Supplementary note: sequence changes in a 74-residue minibinder against an AAA ATPase from the Terrabacteria group

The target was an AAA ATPase from the Terrabacteria group, and the sequence used may cover only one of its domains.

Target sequence: MIISEVSQGQKAPYSVSGTVLTVGTVAIDLQERQQSVQNVVNVCLDNQLQTMAEGLGAWYVATIVIPPRQRQLTPTGELDEDENEIMTEIGLPLDTNRVELRLWGLPQAYNQESIPEESNEEVSE

Starting minibinder: NNYLDYSKEIAEEALEQGSYPYSEEREEEYKEIAEYYIEKYGSEKAIEKMKKIVKKNPNLKFLIEYLEELKKRQ

This is the structural model for those sequences.
Amino acid sequence: MIISEVSQGQKAPYSVSGTVLTVGTVAIDLQERQQSVQNVVNVCLDNQLQTMAEGLGAWYVATIVIPPRQRQLTPTGELDEDENEIMTEIGLPLDTNRVELRLWGLPQAYNQESIPEESNEEVSE
Amino acid sequence: NNYLDYSKEIAEEALEQGSYPYSEEREEEYKEIAEYYIEKYGSEKAIEKMKKIVKKNPNLKFLIEYLEELKKRQ
């Protein structure tokens, strides 16, 4: 997997198990998401900087760039009328080494167990 | 449903750090944020700040044009 750090700051934790990438609390099956064209999946924080979810929100956490499905031209073992090899295209499984994970720095408010500033003020009373 | 000033402050911080997400379907949201910049900084400074943001986020170039159009109407 290709790792790119877009901005400074602490990044969301991530892990890969088989073809499943987990970023923070969001799990994405990379092979299931692979298409015949590049597929870009975003993980963002919500408007209160509390919850990570796939899609667009208020703050990038990660962007996952899934490359197009590779295909291989493979002989069928048969010949056409001119005695040339008949060829077929076979879709290859995802190579996770070709996936790019772009990571942004998390906002400082998120790093304190996702506690909003208003909660800290309440505690100080 | 009212957007809180809190969400526009978050968007401002995210934009200046290059962390604010982009999509063509959010054009109205970006225009609202640009208007917030006018309210907060005035037209000249809002355009100046937006030019710096657009260097990091070229897809937002239309906001410079939008801000300049609003300035002409003043």

The structures and outcomes below were computed with a structure prediction model, not measured, and may not reflect real binding.

The first candidate carried the mutations Y20L and Y22W, both in the binder loop that follows helix 1, and was favored by the calculation over the starting design. In the start, binder Tyr20 lay against target Ala58, while the backbone of binder Tyr22 hydrogen bonded to target Tyr60. Afterwards Leu20 made only light contact with Ala58 and Tyr60, and Trp22 only grazed Leu56 and Tyr60. These thinner contacts do not explain the gain. Both mutations were kept, and this candidate became the parent.

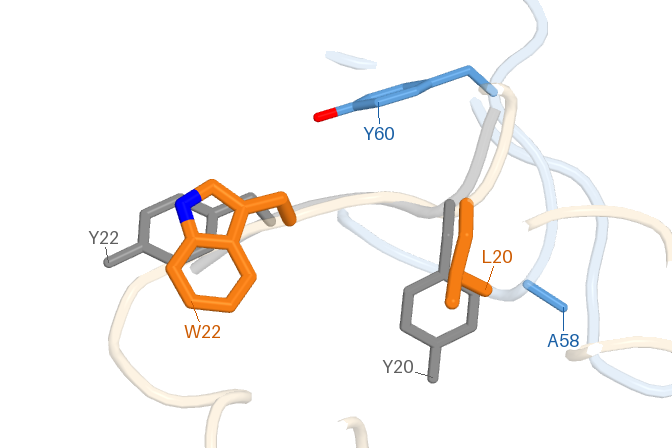
Close-up of Y22W and Y20L, with the old side chains in gray, the new ones in orange and target residues Ala58 and Tyr60 in blue. Each close-up shows one of several predicted models, with close polar atoms joined by dashes; the discussion ignores those that don't recur across predictions.

The next candidate combined I10V and A14F in binder helix 1 with P21M in the following loop; the calculation strongly disfavored it, and the parent stayed. In the parent, Ile10 rested on target Leu49, Ala14 sat against target Trp59, and Pro21 touched a broad patch formed by Cys44, Leu56, Gly57, Ala58, Trp59 and Tyr60. The model could not place the variant reliably, so no new contacts can be described. Phenylalanine is much larger than alanine and may have been hard to fit beside Trp59, but the three mutations were not separated.

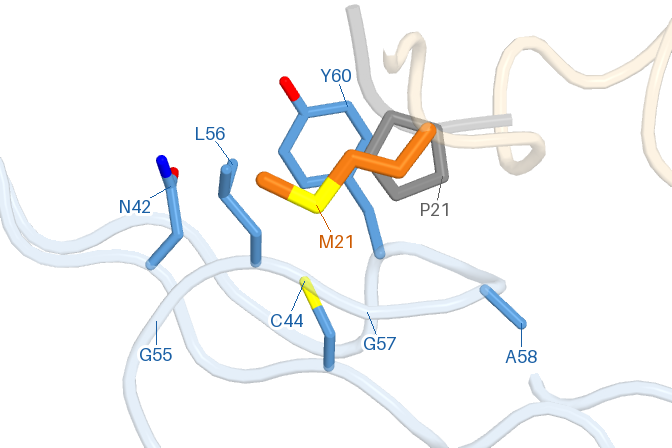
Close-up of P21M, with target residues including Cys44, Leu56, Gly57, Ala58 and Tyr60.

I10L, G18V and P21F were then tried together on the same parent, and this candidate too was strongly disfavored by the calculation. Besides the Ile10 and Pro21 contacts already described, the parent had a hydrogen bond from the backbone of binder Gly18 to target Trp104. No dependable placement emerged for the variant. Valine adds a side chain where glycine has none, which may have crowded this loop, although the other two mutations could equally be responsible.

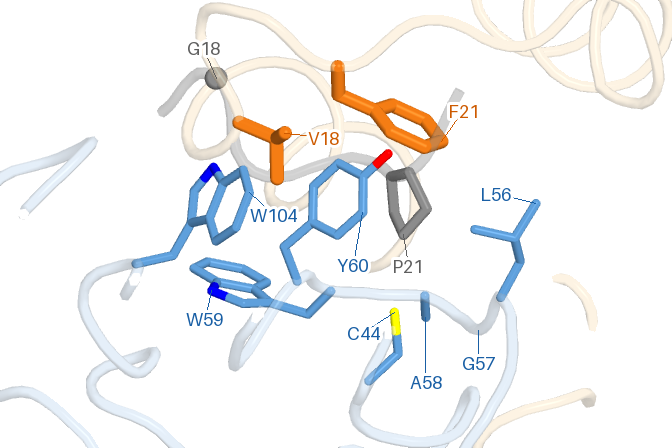
Close-up of P21F and G18V laid onto the earlier design's pose, with target residues including Leu56, Ala58, Trp59, Tyr60 and Trp104.

With I10P and A14G, both in binder helix 1, the calculation again returned a strongly disfavored candidate, and the parent was unchanged. The contacts at stake were those of Ile10 with target Leu49 and of Ala14 with target Trp59. The predicted arrangement was too uncertain to say what replaced them. Proline generally disrupts helices, and glycine makes them more flexible, so a weakened helix is a plausible cause.

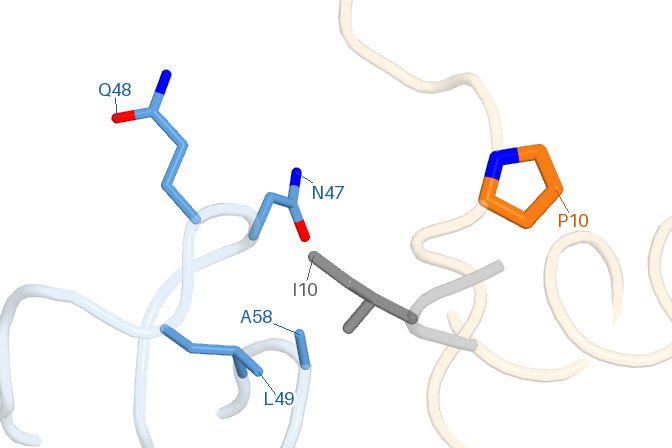
Close-up of I10P laid onto the earlier design's pose, with target residues Asn47, Gln48, Leu49 and Ala58.

Another candidate joined I10V and Q17E in helix 1 to R26I in helix 2, and it was disfavored by a wide margin. In the parent, Gln17 lay against target Trp59, and the side chain of Arg26 hydrogen bonded to the backbone of target Gly57. The variant could not be positioned with confidence. Isoleucine cannot form the hydrogen bond that Arg26 made, which may have contributed, but its share cannot be separated from those of the other two mutations.

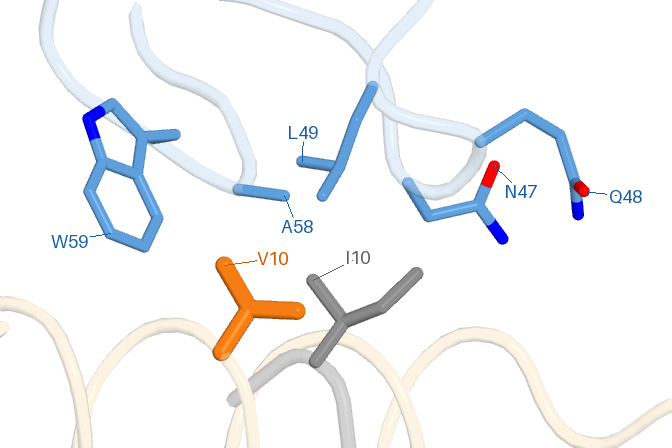
Close-up of I10V, with target residues Asn47, Gln48, Leu49, Ala58 and Trp59.

D5N and Y6I, near the binder's N-terminus, were combined with W22Y, which restored the starting residue at position 22; this candidate was favored by the calculation and became the new parent. Asp5 had no lasting target contact, whereas Asn5 lightly touched target Asn47. Tyr6 had packed on target Gln48 and hydrogen bonded to its backbone, and Ile6 lost both interactions. The backbone of Tyr22 regained its hydrogen bond to target Tyr60, and binder Ser23 settled against target Leu56 as Pro21 left it. With gains and losses mixed, the contacts do not show which mutation helped.

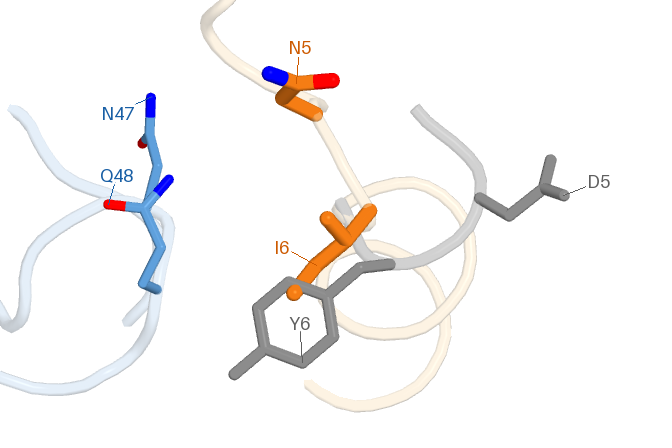
Close-up of Y6I and D5N, with target residues Asn47 and Gln48.

From this parent, N2T and P21F were introduced together, and the calculation strongly disfavored the pair. Asn2 had only brushed target Asn47, while Pro21 still covered Cys44, Gly57, Ala58, Trp59 and Tyr60. The model lost a trustworthy placement. The bulkier aromatic ring of phenylalanine may not have suited the surface that held proline, though N2T was not tested apart from it.

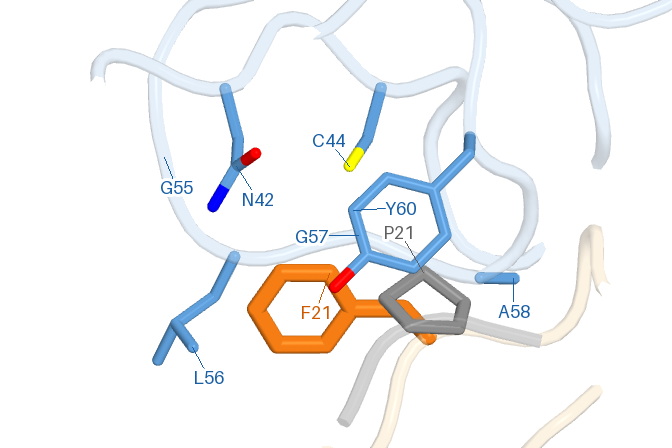
Close-up of P21F, with target residues including Cys44, Leu56, Gly57, Ala58 and Tyr60.

A candidate with Y3M, I10P and A14E was strongly disfavored as well, leaving the parent in place. Tyr3 had no stable target contact; Ile10 packed against target Gln48 and Leu49, and Ala14 against Trp59. None of these could be followed into the variant, whose pose was unreliable. Proline within helix 1 is again a likely source of trouble, and glutamate also put a negative charge where a small nonpolar residue had faced Trp59.

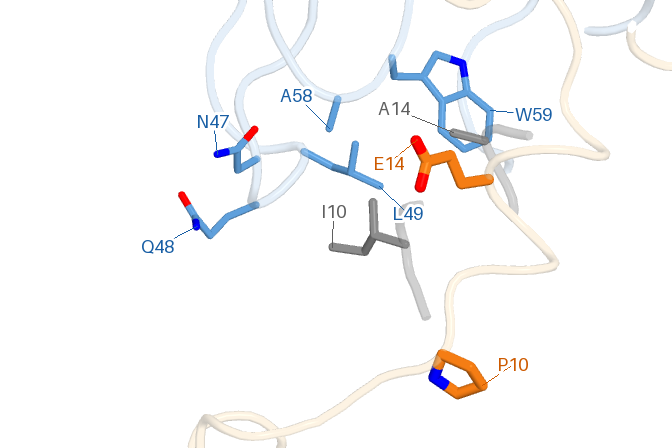
Close-up of A14E and I10P laid onto the earlier design's pose, with target residues including Gln48, Leu49 and Trp59.

Y3F, L20F and Y22M made up the following candidate, which the calculation strongly disfavored even though its pose could be read. Phe3 remained without a steady contact. Phe20 lay more firmly on target Ala58 than Leu20 had, while Met22 lost the backbone hydrogen bond to target Tyr60 and kept only a slight touch. Around target Leu56, Pro21 gained contact as Ser23 and Arg26 lost it. These shifts do not account for so large a drop.

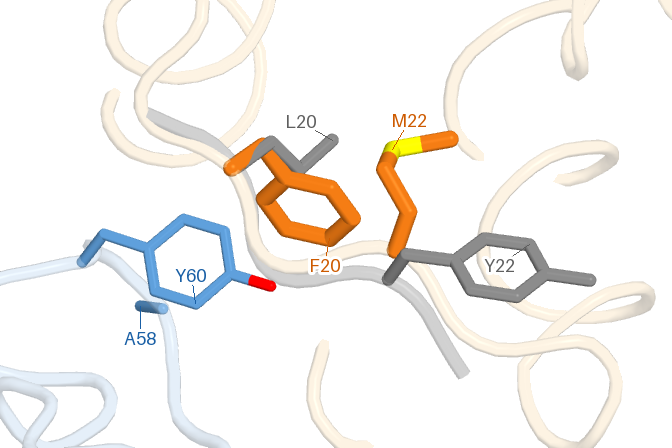
Close-up of L20F and Y22M, with target residues Ala58 and Tyr60.

Next came Q17N, L20E and P21M, a combination strongly disfavored by the calculation. Gln17 had rested on target Trp59, Leu20 had lightly met Ala58 and Tyr60, and Pro21 had kept its wide contact. No confident arrangement replaced them. Glutamate brought a charge to a spot where leucine had been nonpolar, a possible penalty that cannot be isolated here.

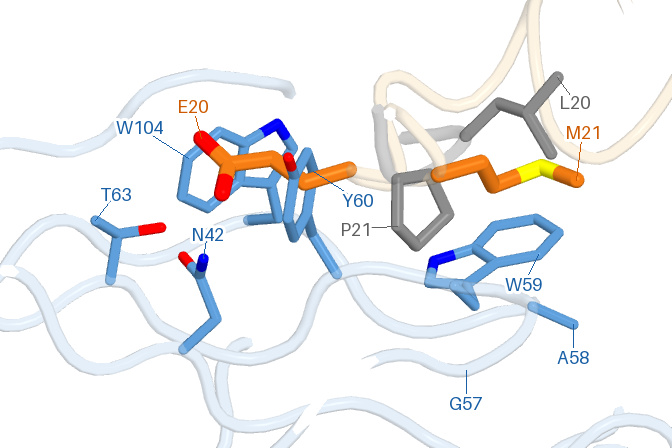
Close-up of P21M and L20E laid onto the earlier design's pose, with target residues including Gly57, Ala58, Trp59 and Tyr60.

When G18A and P21E were paired in the loop after helix 1, the candidate was strongly disfavored, and the parent stood. Gly18 had made slight contact with target Trp104, and Pro21 had covered its usual patch. Neither contact could be traced in the uncertain prediction. A negative charge among mostly nonpolar target residues is a reasonable explanation, but even the small G18A change cannot be excluded.

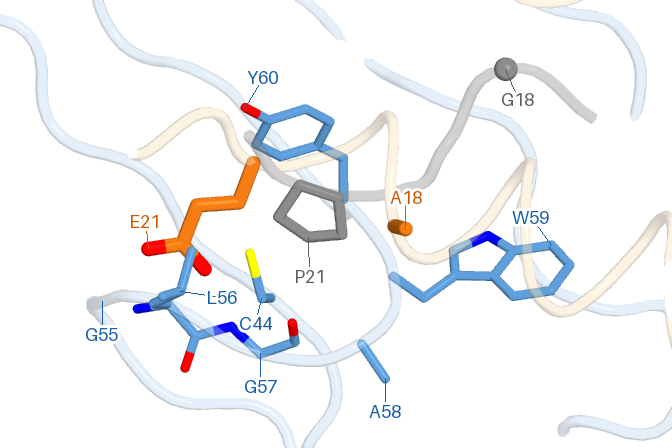
Close-up of P21E and G18A laid onto the earlier design's pose, with target residues including Cys44, Leu56, Ala58, Trp59 and Tyr60.

Y3N near the N-terminus, I10A in helix 1 and Y30F in helix 2 formed a candidate that was favored by the calculation and replaced the parent. The backbone of Asn3 now hydrogen bonded to target Asn47, as did that of Asn5. Ala10 kept only faint contact with target Leu49 and Trp59, but Ile6 packed on Leu49 and Leu4 on Ala58. Phe30, like Tyr30, had no steady target contact. Some interactions of Gln17, Pro21 and Tyr22 were lost, so the new N-terminal contacts may have compensated for them.

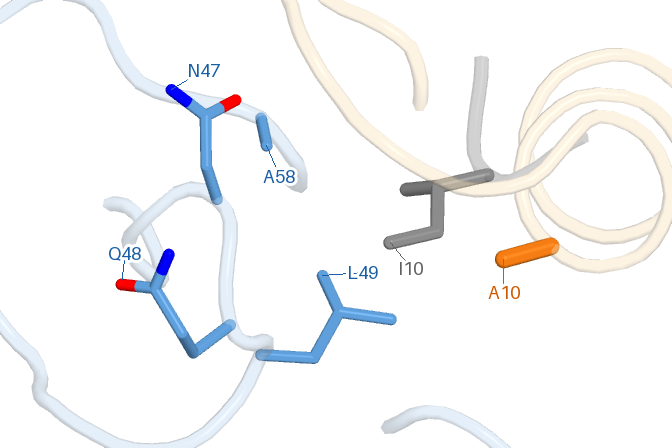
Close-up of I10A, with target residues Asn47, Gln48, Leu49 and Ala58.

N5L and P21V were tested on the new parent and proved strongly disfavored. Leu5 kept a backbone hydrogen bond with target Asn47 and added packing on Gln48. Val21 kept proline's contacts with Leu56, Gly57, Ala58, Trp59 and Tyr60, and even gained a backbone hydrogen bond with Ala58. Elsewhere, Gln17 lost its side-chain hydrogen bond to the backbone of target Gly105, and Ile6 left Asn47. The contacts only partly explain the result.

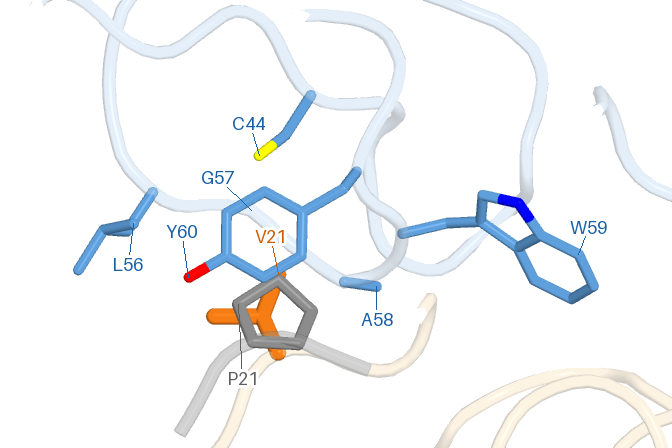
Close-up of P21V, with target residues Cys44, Leu56, Gly57, Ala58, Trp59 and Tyr60.

L4Y, E13N and P21L followed as one candidate, and the calculation strongly disfavored it. Leu4 had packed on target Ala58; Glu13 had lain against Trp59 while its side chain hydrogen bonded to the backbone of target Gln108. The variant gave no reliable pose. Asparagine is shorter than glutamate and may not have kept that hydrogen bond, although L4Y and P21L changed other contacts at the same time.

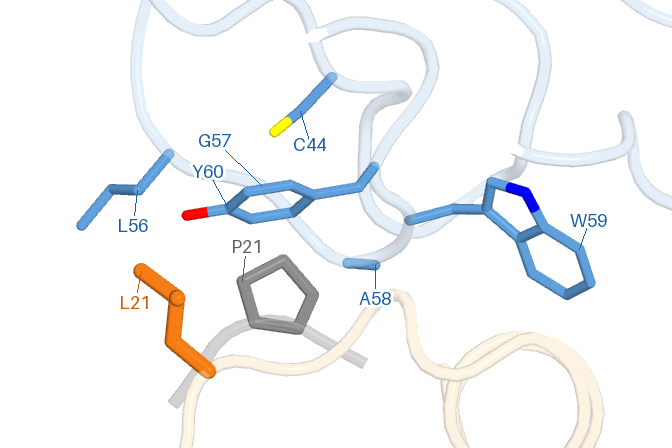
Close-up of P21L, with target residues Cys44, Leu56, Gly57, Ala58, Trp59 and Tyr60.

With N2H, N3T and A10E, the outcome was once more strongly disfavored. His2 held target Leu56 less firmly than Asn2 had, whereas Thr3 preserved the backbone hydrogen bond to Asn47. Glu10 packed on Leu49 more than Ala10 did, yet Pro21 lost Trp59 and Ile6 lost Asn47. A charged side chain beside a nonpolar leucine may have been costly, but the mutations were not separated.

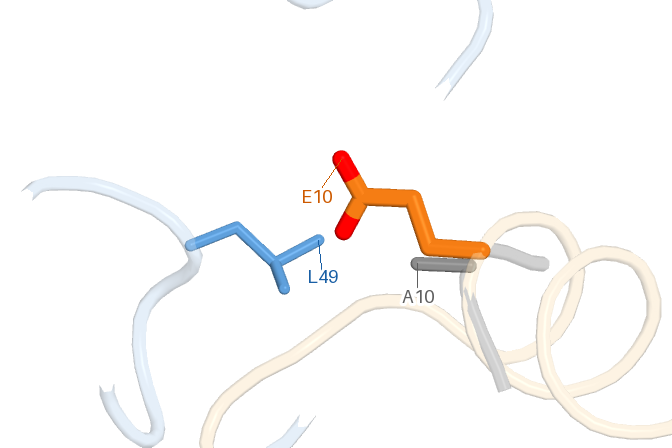
Close-up of A10E, with target residue Leu49.

L20E and Y22L were then combined, and the calculation strongly disfavored this candidate, so the parent remained. Leu20 had only skimmed target Ala58 and Tyr60, and Tyr22 had only skimmed Leu56. Although little direct contact was at risk, confidence in the pose collapsed. The charge brought by Glu20 is one possible reason.

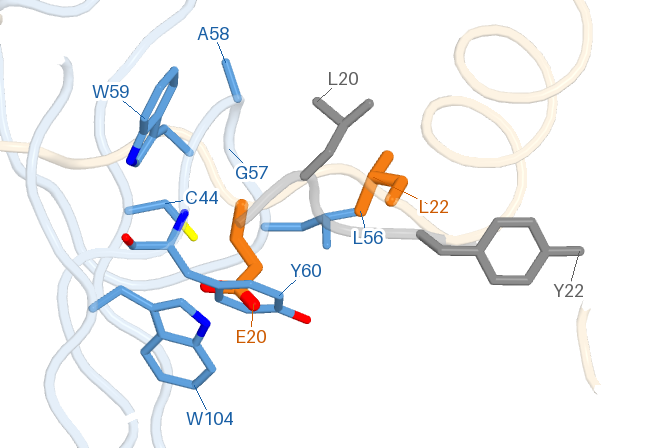
Close-up of L20E and Y22L laid onto the earlier design's pose, with target residues including Leu56, Ala58 and Tyr60.

The last candidate carried N1Y, A14I and P21H, and it was strongly disfavored by the calculation. Asn1 had barely met target Leu56, Ala14 had packed on Trp59, and Pro21 had covered its patch from Leu56 to Tyr60. No dependable pose was found. Isoleucine is bulkier than alanine and may have fitted poorly against Trp59, but its effect was not isolated.

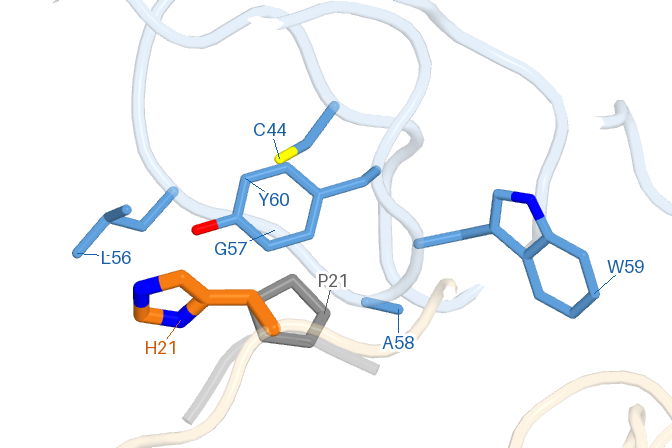
Close-up of P21H, with target residues Cys44, Leu56, Gly57, Ala58, Trp59 and Tyr60.

The overall best was therefore the candidate with Y3N, I10A and Y30F, built on the earlier favored changes. It differed from the start by Y3N, D5N, Y6I, I10A, Y20L and Y30F, and the calculation favored it by a large margin.

Final minibinder: NNNLNISKEAAEEALEQGSLPYSEEREEEFKEIAEYYIEKYGSEKAIEKMKKIVKKNPNLKFLIEYLEELKKRQ

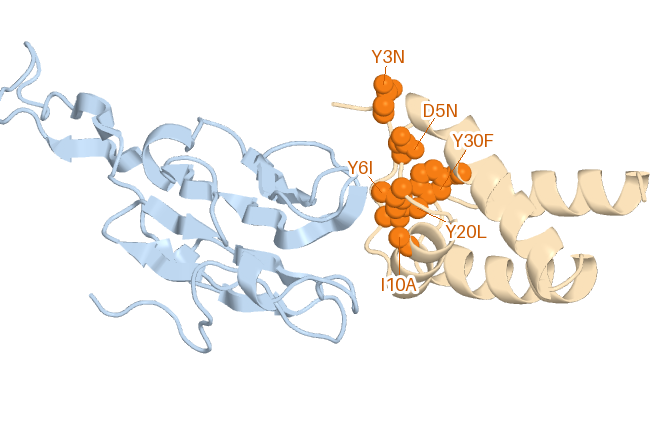
The whole final complex, with the target in pale blue, the binder in pale orange and the side chains that differ from the start as orange spheres.

Taken together, the predictions favor a binder that sets small and nonpolar residues against the target's Leu56 to Tyr60 stretch. Pro21 is central: methionine, phenylalanine, glutamate, valine, leucine and histidine were all strongly disfavored there, always alongside other mutations. Ala14, facing Trp59, is best left small but not reduced to glycine, with the same reservation. At position 10, alanine appeared in a favored combination, while valine, leucine, proline and glutamate appeared only in disfavored ones. Leucine is preferred at position 20, where glutamate and phenylalanine fared poorly in company.

Polar contacts matter at the edges. The predictions favor keeping Glu13, Gln17 and Arg26, whose side chains hydrogen bond to the target backbone at Gln108, Gly105 and Gly57, and keeping Gly18, whose backbone bonds to Trp104. Near the N-terminus, Asn3 and Asn5 reach Asn47 through their backbones, while Leu4 and Ile6 supply nonpolar contact with Ala58 and Leu49. Proline in helix 1 and new negative charge at positions 10, 14, 20 or 21 are best avoided, though none of these effects was tested alone.